The target is ferrous iron transport protein A from Blautia: MEEKMSLTPLFTLSPDESGIVKTIQTDNASPAQQQTIKRLMDLGLIENTKVICVGVSAFGSPRAFLIRGAVLALRKEEASLILVEKIKNKSVL

The starting antibody Fv (chains numbered sequentially, heavy marked H:, light L:, target residues unprefixed) is: VH: QVQLQQSGPRLVRPSQTLSLTCAISGDSITSTTAFWSWIRQSPSRGLEWLGRTFSVGAWFNYYAVSVKSRITVNPDTSRNQFTLQLNSVTPEDTALYYCAREVFPDYLSSYFDYWGQGTLVTVSS VL: QSALTQPASVSGSPGQSITISCTGTSSNLGKRNPVSWYQQHPDKAPKVLLYDNSKRASGVSSRFSGSKSGNTASLTISGLQAEDQADYHCSSFLSVRRRVFGGGTKLTVL

Predicted starting complex, target first:
Amino acid sequence: MEEKMSLTPLFTLSPDESGIVKTIQTDNASPAQQQTIKRLMDLGLIENTKVICVGVSAFGSPRAFLIRGAVLALRKEEASLILVEKIKNKSVL
Amino acid sequence: QVQLQQSGPRLVRPSQTLSLTCAISGDSITSTTAFWSWIRQSPSRGLEWLGRTFSVGAWFNYYAVSVKSRITVNPDTSRNQFTLQLNSVTPEDTALYYCAREVFPDYLSSYFDYWGQGTLVTVSS
Amino acid sequence: QSALTQPASVSGSPGQSITISCTGTSSNLGKRNPVSWYQQHPDKAPKVLLYDNSKRASGVSSRFSGSKSGNTASLTISGLQAEDQADYHCSSFLSVRRRVFGGGTKLTVL
Repeated sequence: MEEKMSLTPLFTLSPDESGIVKTIQTDNASPAQQQTIKRLMDLGLIENTKVICVGVSAFGSPRAFLIRGAVLALRKEEASLILVEKIKNKSVL
Repeated sequence: QVQLQQSGPRLVRPSQTLSLTCAISGDSITSTTAFWSWIRQSPSRGLEWLGRTFSVGAWFNYYAVSVKSRITVNPDTSRNQFTLQLNSVTPEDTALYYCAREVFPDYLSSYFDYWGQGTLVTVSS
Repeated sequence: QSALTQPASVSGSPGQSITISCTGTSSNLGKRNPVSWYQQHPDKAPKVLLYDNSKRASGVSSRFSGSKSGNTASLTISGLQAEDQADYHCSSFLSVRRRVFGGGTKLTVL
């Protein structure tokens, strides 16, 4: 019996929140979404990749994510295609 | 060969603004693989990270809590440089100021791989 | 007062090994707080030695090694040489908004 995982869209991560990529939404994807998924995978957003949100712009445009040593800006529609398992952090800010 | 060259005044009066510039050669301030930081060093506090800036289409800045009400880090893409402005300085801001490139080769295991030469700023009447 | 505790000084003789400790708490030097180490000679900018607790930066001698156990990171210098006499600083990454340093350790080579 596999343990049930709580997954959240990548876009919901706030600065300093991190996760591990678990699912990239490909089912029922439109042709435009399929192209977006391929581009994200080419940028390194693949299963088991660690990601952390490093910024949110003032007008709610893209969020910035640190992925495989580079920072990428993803819009809501792009970051919503990626489901992550959020990493719990015990650090006090 | 990345090099960071600092410039700016070495003496600042209390209550005024400390302003330093860091010019980058051998890399771009808009690099998506680097953050650009200011760090200072004093006998009483040692090394102290002050803040960072980085670009991924838009500019993001993060500042240390101890200075966040007084600090601004300003990128200048056309000159490939970034500045530190620290307002309302007191003698406790007397320190050796460094700019540094901060890289993160794996999951936030970041470090400062290139440093400017340092600028000793004295805050005194 | 530094967020991370380092001994103020350590000493060793040429050829010996020495270890410099850097101790914090679970909130600033824990499992998810990677540590980097810097060497600083008098009147020079710091130079990175190690990152991610134990990985050597480009061009750094294999005489420098690092480890982390619990809330303590360690820098070990083997085959001590006169040019190793310097200040050594640890740093811990807490978040995109926070980075802290140890107070520094003066290494004297006798």

All structures and binding effects here are computed predictions, and experiments might show something different.

When it comes to H:V56Y, predicted binding to the target gets far worse. In the starting design, H:Val56 of CDR-H2 lies against Val71, Leu72 and Ala73 of the target. The mutant cannot be placed reliably on the target, which suggests that a site suited to a compact aliphatic group lacks room for a phenol ring. The starting design remains the incumbent, the best design so far.

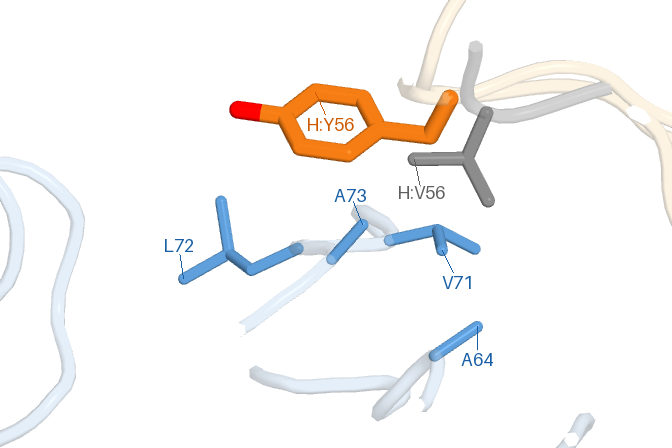
H:V56Y beside target Val71, Leu72 and Ala73, with the old side chain gray, the new one orange and target residues blue. Here and below, any dashes link polar atoms that lie close in one sampled model; the discussion ignores those that don't recur across predictions.

H:Y107G: a far worse binder, by prediction. H:Tyr107 in CDR-H3 hydrogen-bonds to Ser18 and rests against Lys50, whereas the mutant has no dependable binding mode. Glycine removes both ring and hydroxyl, and may also loosen the loop.

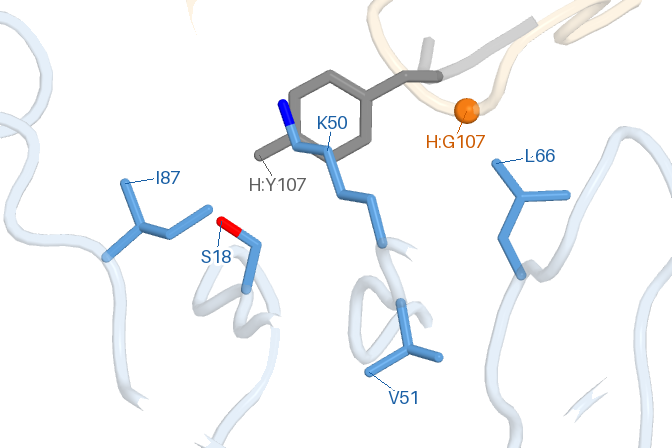
H:Y107G near target Ser18 and Lys50.

With H:F54Y + H:V56S + H:F60E + H:F104N, the binder is expected to bind far less avidly. The original side chains cover a largely nonpolar face that includes target Val54, Val56, Ala64, Leu66 and Val71. No convincing complex emerges, plausibly because polar and charged groups are costly to bury there, though the blame cannot be divided.

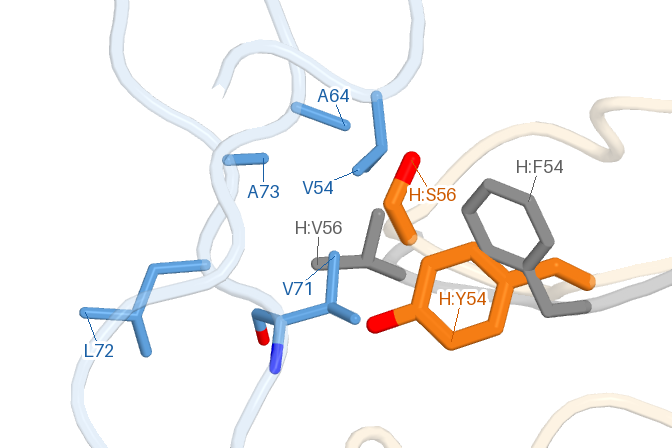
H:V56S and H:F54Y, laid onto the incumbent's pose, near target Val54, Ala64 and Val71.

Assuming the binder acquires H:F54V, the modelled complex will be far less stable. H:Phe54 contacts target Val54, and the mutant's placement is uncertain. Valine is still hydrophobic, so the reach or flat shape of the ring probably matters.

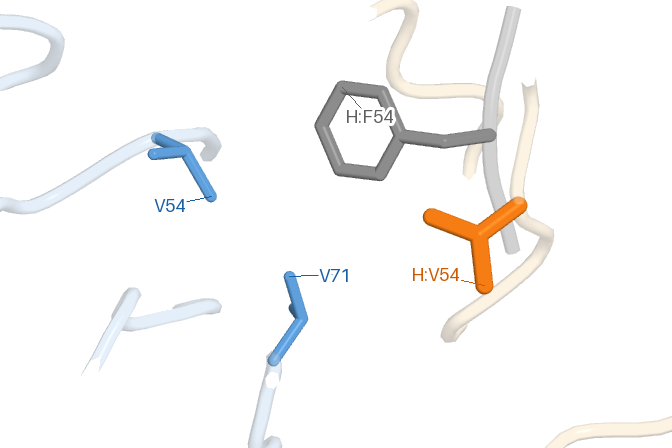
H:F54V with target Val54 and Val71.

Incorporating H:F104V is predicted to reduce affinity sharply. H:Phe104 in CDR-H3 spans Leu66, Gly69, Ala70 and Val71. The mutant finds no well-defined orientation, perhaps because a short, beta-branched side chain cannot reach this patch.

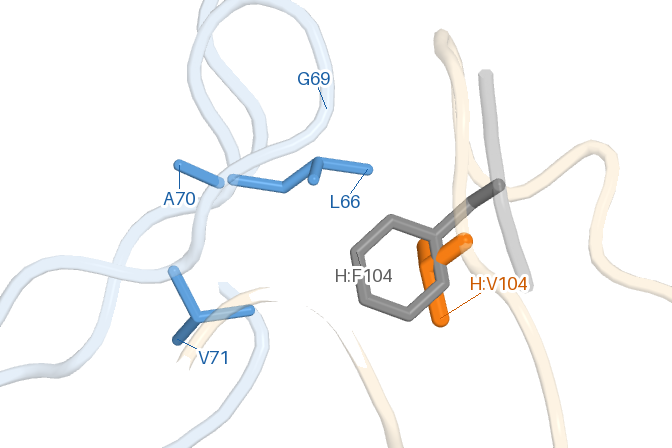
H:F104V with target Leu66, Gly69, Ala70 and Val71.

Now, when it comes to H:T33W + H:V56L + L:S95N + L:R97F, computed binding gets far worse. The heavy-chain substitutions add bulk along target residues Ala70 to Ala73. The light-chain pair replaces a hydrogen-bond partner and a salt-bridge partner of Asp16. Without a trustworthy structure, crowding and lost polar pairing both remain possible causes.

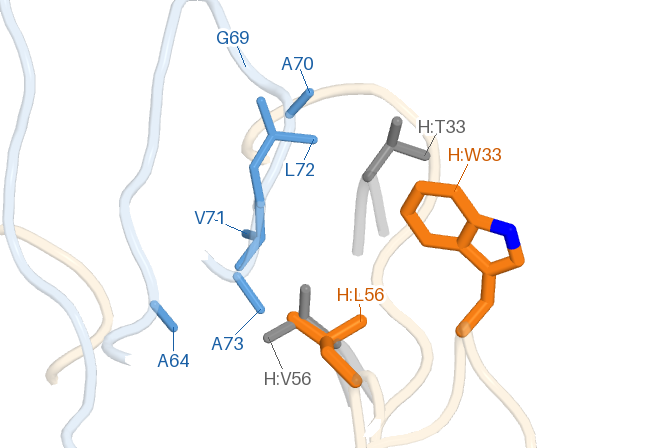
H:V56L and H:T33W along target Gly69 to Ala73.

L:R99W: a better predicted binder. Neither arginine nor tryptophan at this CDR-L3 position keeps in contact with the target. Elsewhere, H:Phe35 gains Val54, H:Phe54 gains Ala64 and H:Phe60 gains Ser57, while H:Tyr62 leaves Val54 and L:Ser95 loses its hydrogen bond to Asp16. The effect appears indirect, perhaps a reseating of the heavy-chain aromatics. This mutant becomes the incumbent.

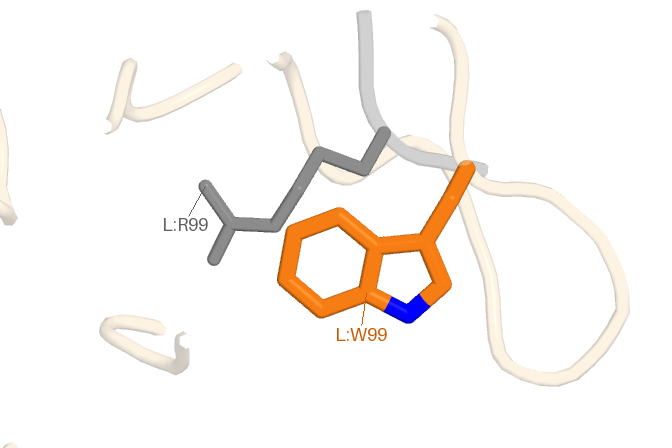
L:R99W, with no target residue near enough to draw.

With H:F104N, the binder is predicted to hold the target far less avidly. An amide replaces the ring that covers Leu66 and Val71, and no reliable complex results. Asparagine is short like valine and polar besides, which supports a need for nonpolar reach here.

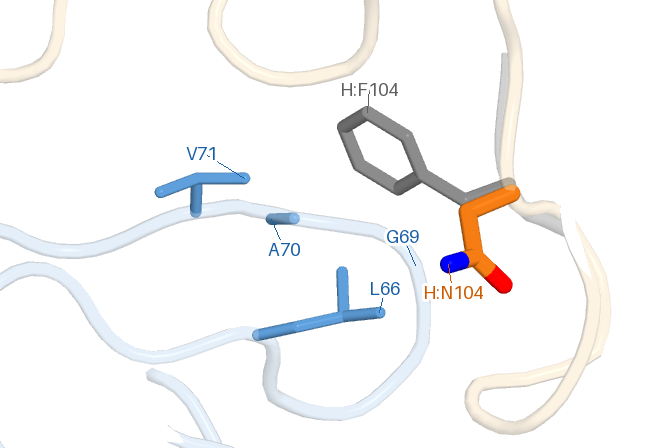
H:F104N with target Leu66, Gly69, Ala70 and Val71.

Assuming the binder acquires H:P105I, the complex is expected to be far less stable. H:Pro105 only grazes Gly69, and isoleucine makes no lasting contact. Neighbouring H:Phe104 loses Gly69 and Ala70, so the proline may serve mainly to shape the loop that presents it.

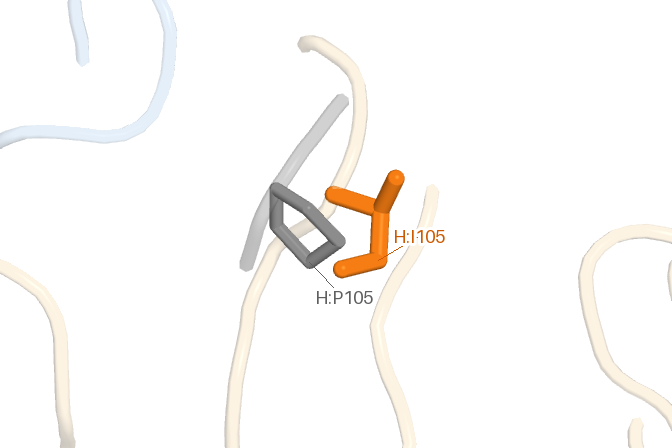
H:P105I, with no target residue within drawing range.

Incorporating H:V56A + H:F60H + L:R32S + L:V96L greatly reduces predicted affinity. Alanine offers less surface to Val71 and Ala73, and histidine puts a more polar ring where H:Phe60 covers Gly55 to Ser57 and Ala64. L:Val96 sits against Asp16 and Val54, while L:Arg32 merely brushes the target's tail. The mutant's binding mode is unresolved, and no substitution can be singled out.

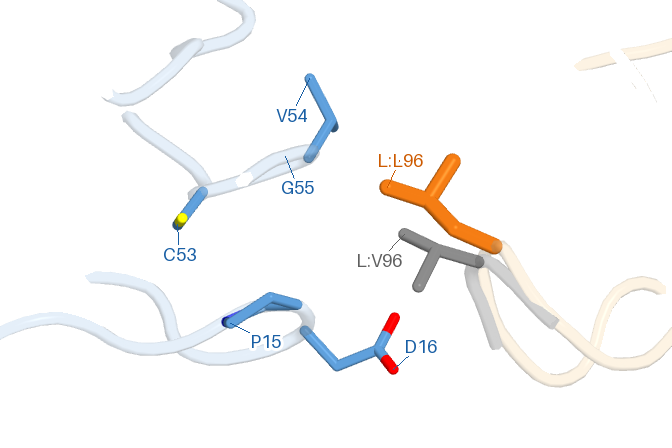
L:V96L, laid onto the incumbent's pose, near target Pro15, Asp16 and Val54.

When it comes to H:G57M, modelled binding gets better. Glycine at this CDR-H2 position has no stable contact, but methionine reaches Pro62, Ala73 and Arg75. Its flexible, nonpolar chain probably extends the buried surface. H:Ala58 also gains Pro62, H:Phe60 gains Arg63 and H:Tyr62 gains Pro15. In exchange, H:Val56 loses Leu72, H:Phe104 loses Ala70 and H:Tyr107 loses its hydrogen bond to Ser18. The substitution joins L:R99W in the incumbent.

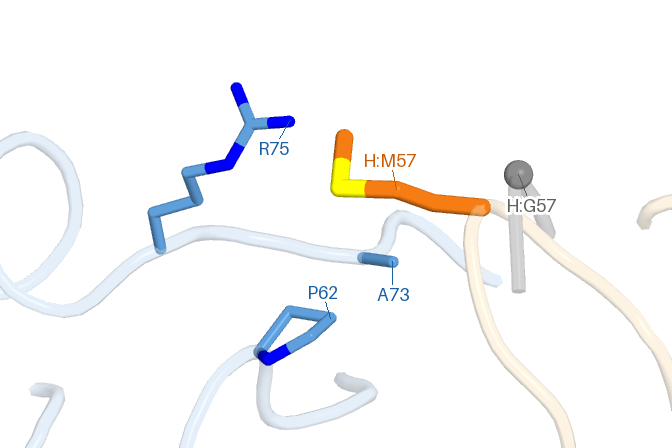
H:G57M with target Pro62, Ala73 and Arg75.

L:P34Y: a worse binder, as computed. Neither residue at this CDR-L1 site engages the target steadily. H:Phe104 recovers Ala70 and H:Tyr107 recovers Ser18, but H:Thr33 loses Ala70, H:Phe60 loses Arg63 and H:Tyr62 loses Pro15. This mixed exchange does not clearly explain the decline.

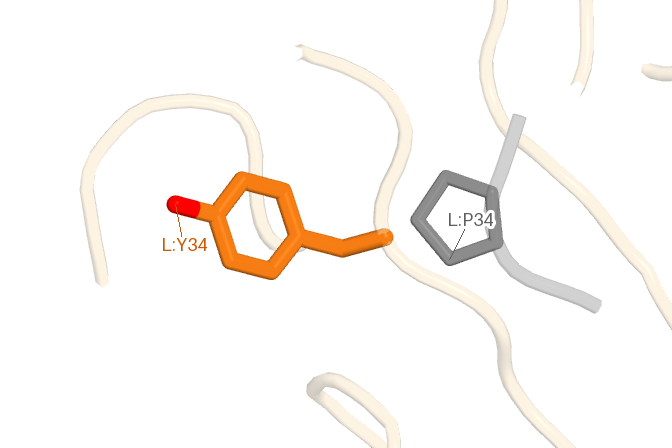
L:P34Y, with no target residue close enough to show.

With H:T33S + H:S55Y + L:K31G + L:A57P, the binder is expected to bind far less avidly. H:Ser33 lacks threonine's methyl group and no longer meets Ala70. Of the other new residues, only L:Gly31 even skims the target, at Lys90. The Arg63 and Pro15 contacts again disappear, although H:Val56 regains Leu72 and H:Phe104 regains Ala70. The missing methyl is a plausible cause, but is not isolated.

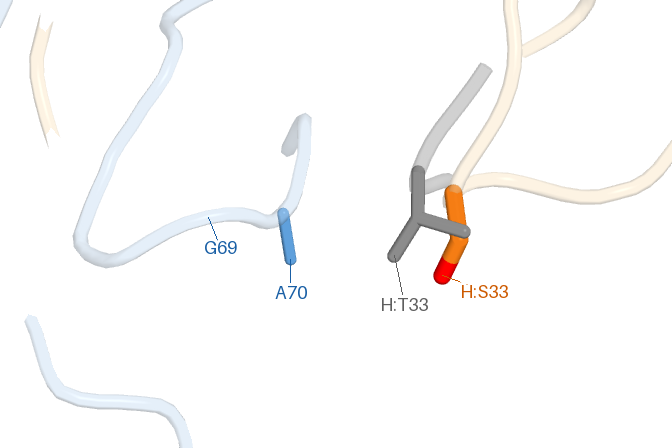
H:T33S beside target Gly69 and Ala70.

Assuming the binder acquires H:W59T + H:F104M + H:L108P + L:A57P, the predicted complex will be more stable. H:Met104 keeps Leu66 but gives up Val71, so a long nonpolar chain can apparently stand in for the ring. H:Thr59 grazes Ser57 as tryptophan does, and neither proline holds a target contact. Meanwhile, H:Asp106 forms a salt bridge with Lys50, and H:Tyr107 gains a backbone hydrogen bond to Lys50 and packing against Asp16. A reshaped CDR-H3 may account for the gain, though no single substitution can be credited. All four pass into the incumbent.

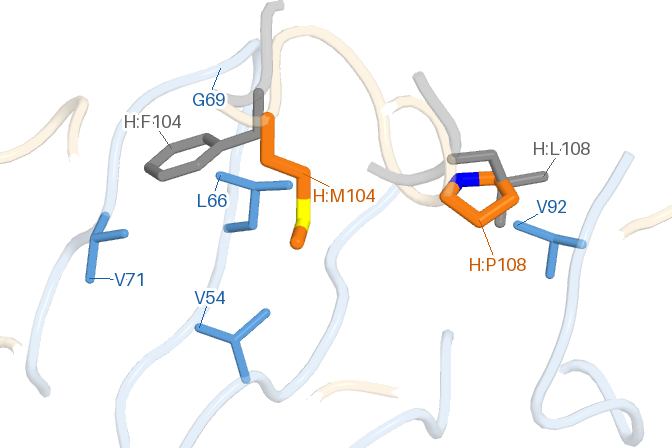
H:F104M and H:L108P near target Val54, Leu66 and Val71.

Incorporating L:V96A is computed to reduce affinity. Alanine keeps the backbone hydrogen bond to Asp16 and the contact with Val54, but no longer packs against Asp16. L:Arg97 gains Pro15 and an Asp16 salt bridge, while H:Tyr62 leaves Pro15 and the polar links to Lys50 vanish. Valine's bulk may help keep the two chains seated on the target.

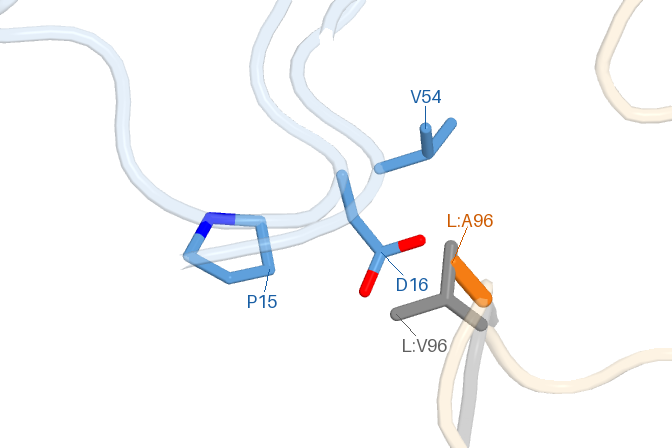
L:V96A with target Pro15, Asp16 and Val54.

Now, when it comes to H:Y107N + H:P108R + L:R32S + L:V96Y, predicted binding gets worse. H:Asn107 trades tyrosine's partners, Asp16, Lys50 and Ile52, for Leu66, Arg68 and the backbone of Gly69. L:Tyr96 retains the backbone bond to Asp16 and spreads over Ile52, Val54 and Leu66. H:Arg108 finds no steady partner, and L:Ser32 only brushes Asn89 and Ser91. The Lys50 salt bridge is lost, and new light-chain contacts at Pro15 and Asp16 seem insufficient to compensate.

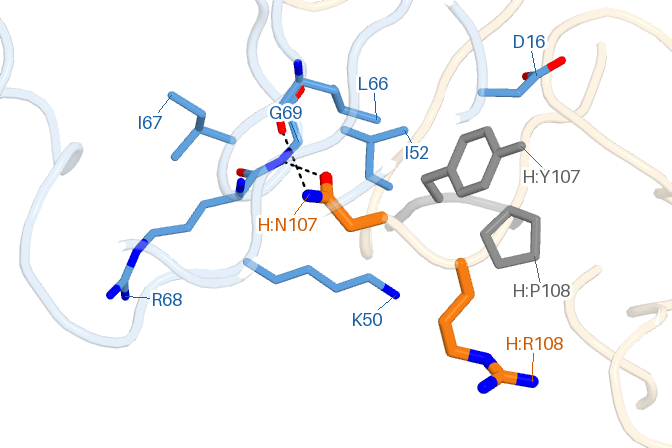
H:Y107N and H:P108R with target Asp16, Lys50, Ile52 and Leu66 to Gly69.

H:T33S + H:A34P + H:M104F + L:R32Y: a far worse binder, by prediction. H:Ser33 slips from Ala70 to a glancing contact with Gly69, and H:Pro34, itself without a steady contact, may distort CDR-H1. H:Phe104 keeps Leu66, and L:Tyr32 meets Lys90 and Ser91 where arginine meets Asn89 and Ser91. The salt bridge and backbone bond to Lys50 disappear, which probably contributes, whichever substitution is responsible.

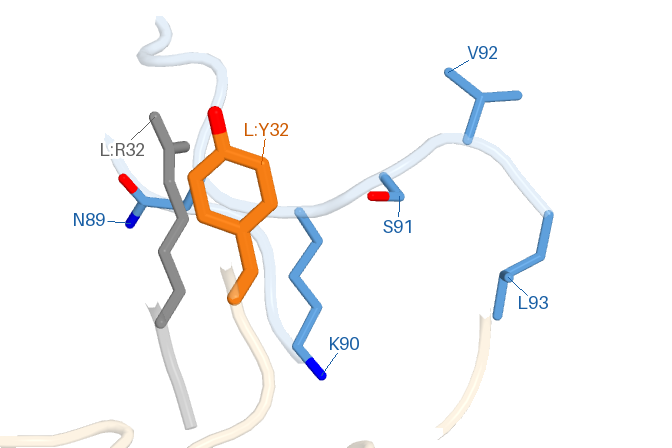
L:R32Y beside target Asn89 to Leu93.

With L:N53D, the binder is expected to bind about as before. This CDR-L2 position makes no sustained target contact as either amide or carboxylate, so the added charge probably matters little. The incumbent stands.

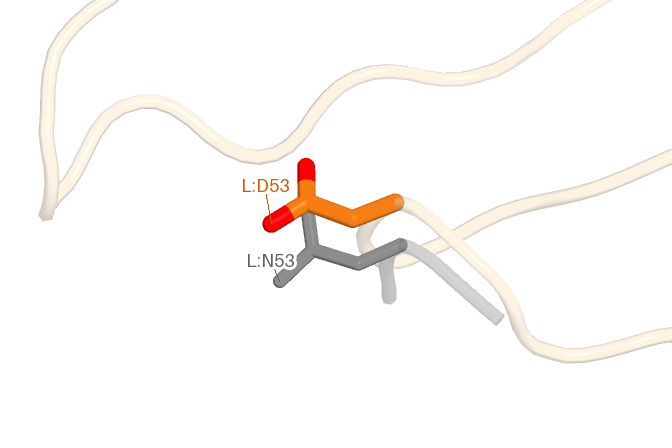
L:N53D, with no target residue near enough to appear.

The best design overall carries H:G57M + H:W59T + H:F104M + H:L108P + L:A57P + L:R99W. It is predicted to bind far better than the starting design, through a confidently modelled interface. Its sequence is: VH: QVQLQQSGPRLVRPSQTLSLTCAISGDSITSTTAFWSWIRQSPSRGLEWLGRTFSVMATFNYYAVSVKSRITVNPDTSRNQFTLQLNSVTPEDTALYYCAREVMPDYPSSYFDYWGQGTLVTVSS VL: QSALTQPASVSGSPGQSITISCTGTSSNLGKRNPVSWYQQHPDKAPKVLLYDNSKRPSGVSSRFSGSKSGNTASLTISGLQAEDQADYHCSSFLSVRRWVFGGGTKLTVL

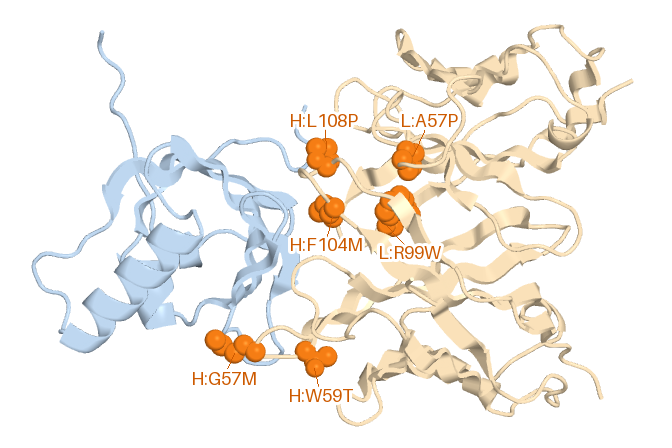
The whole final complex, with the target pale blue, the binder pale orange and side chains that differ from the start as orange spheres.

The predictions favor a binder that covers the target's nonpolar strands with closely fitted hydrophobic side chains. That means phenylalanine at H:54 over Val54 and Ala64, and at H:60 along Gly55 to Ser57 and Pro62 to Ala64. It also means a compact valine at H:56 against Val71 and Ala73, methionine at H:57 reaching Pro62 and Arg75, and methionine or phenylalanine at H:104 on Leu66.

Around this core, the favored design bonds the backbone of H:Thr32 to that of Val71, rests H:Thr33 on Ala70 and pairs H:Asp106 with Lys50. H:Tyr107 links Lys50 and Asp16, and L:Val96 meets Asp16 and Val54. The predictions disfavor a bulky ring at H:56, shortened side chains at H:54, H:104, H:107 or L:96, and combinations that make the core polar or break the links to Lys50. They also favor keeping H:Pro105 and L:Pro34, whose tested replacements weaken modelled binding although these prolines make little or no contact themselves.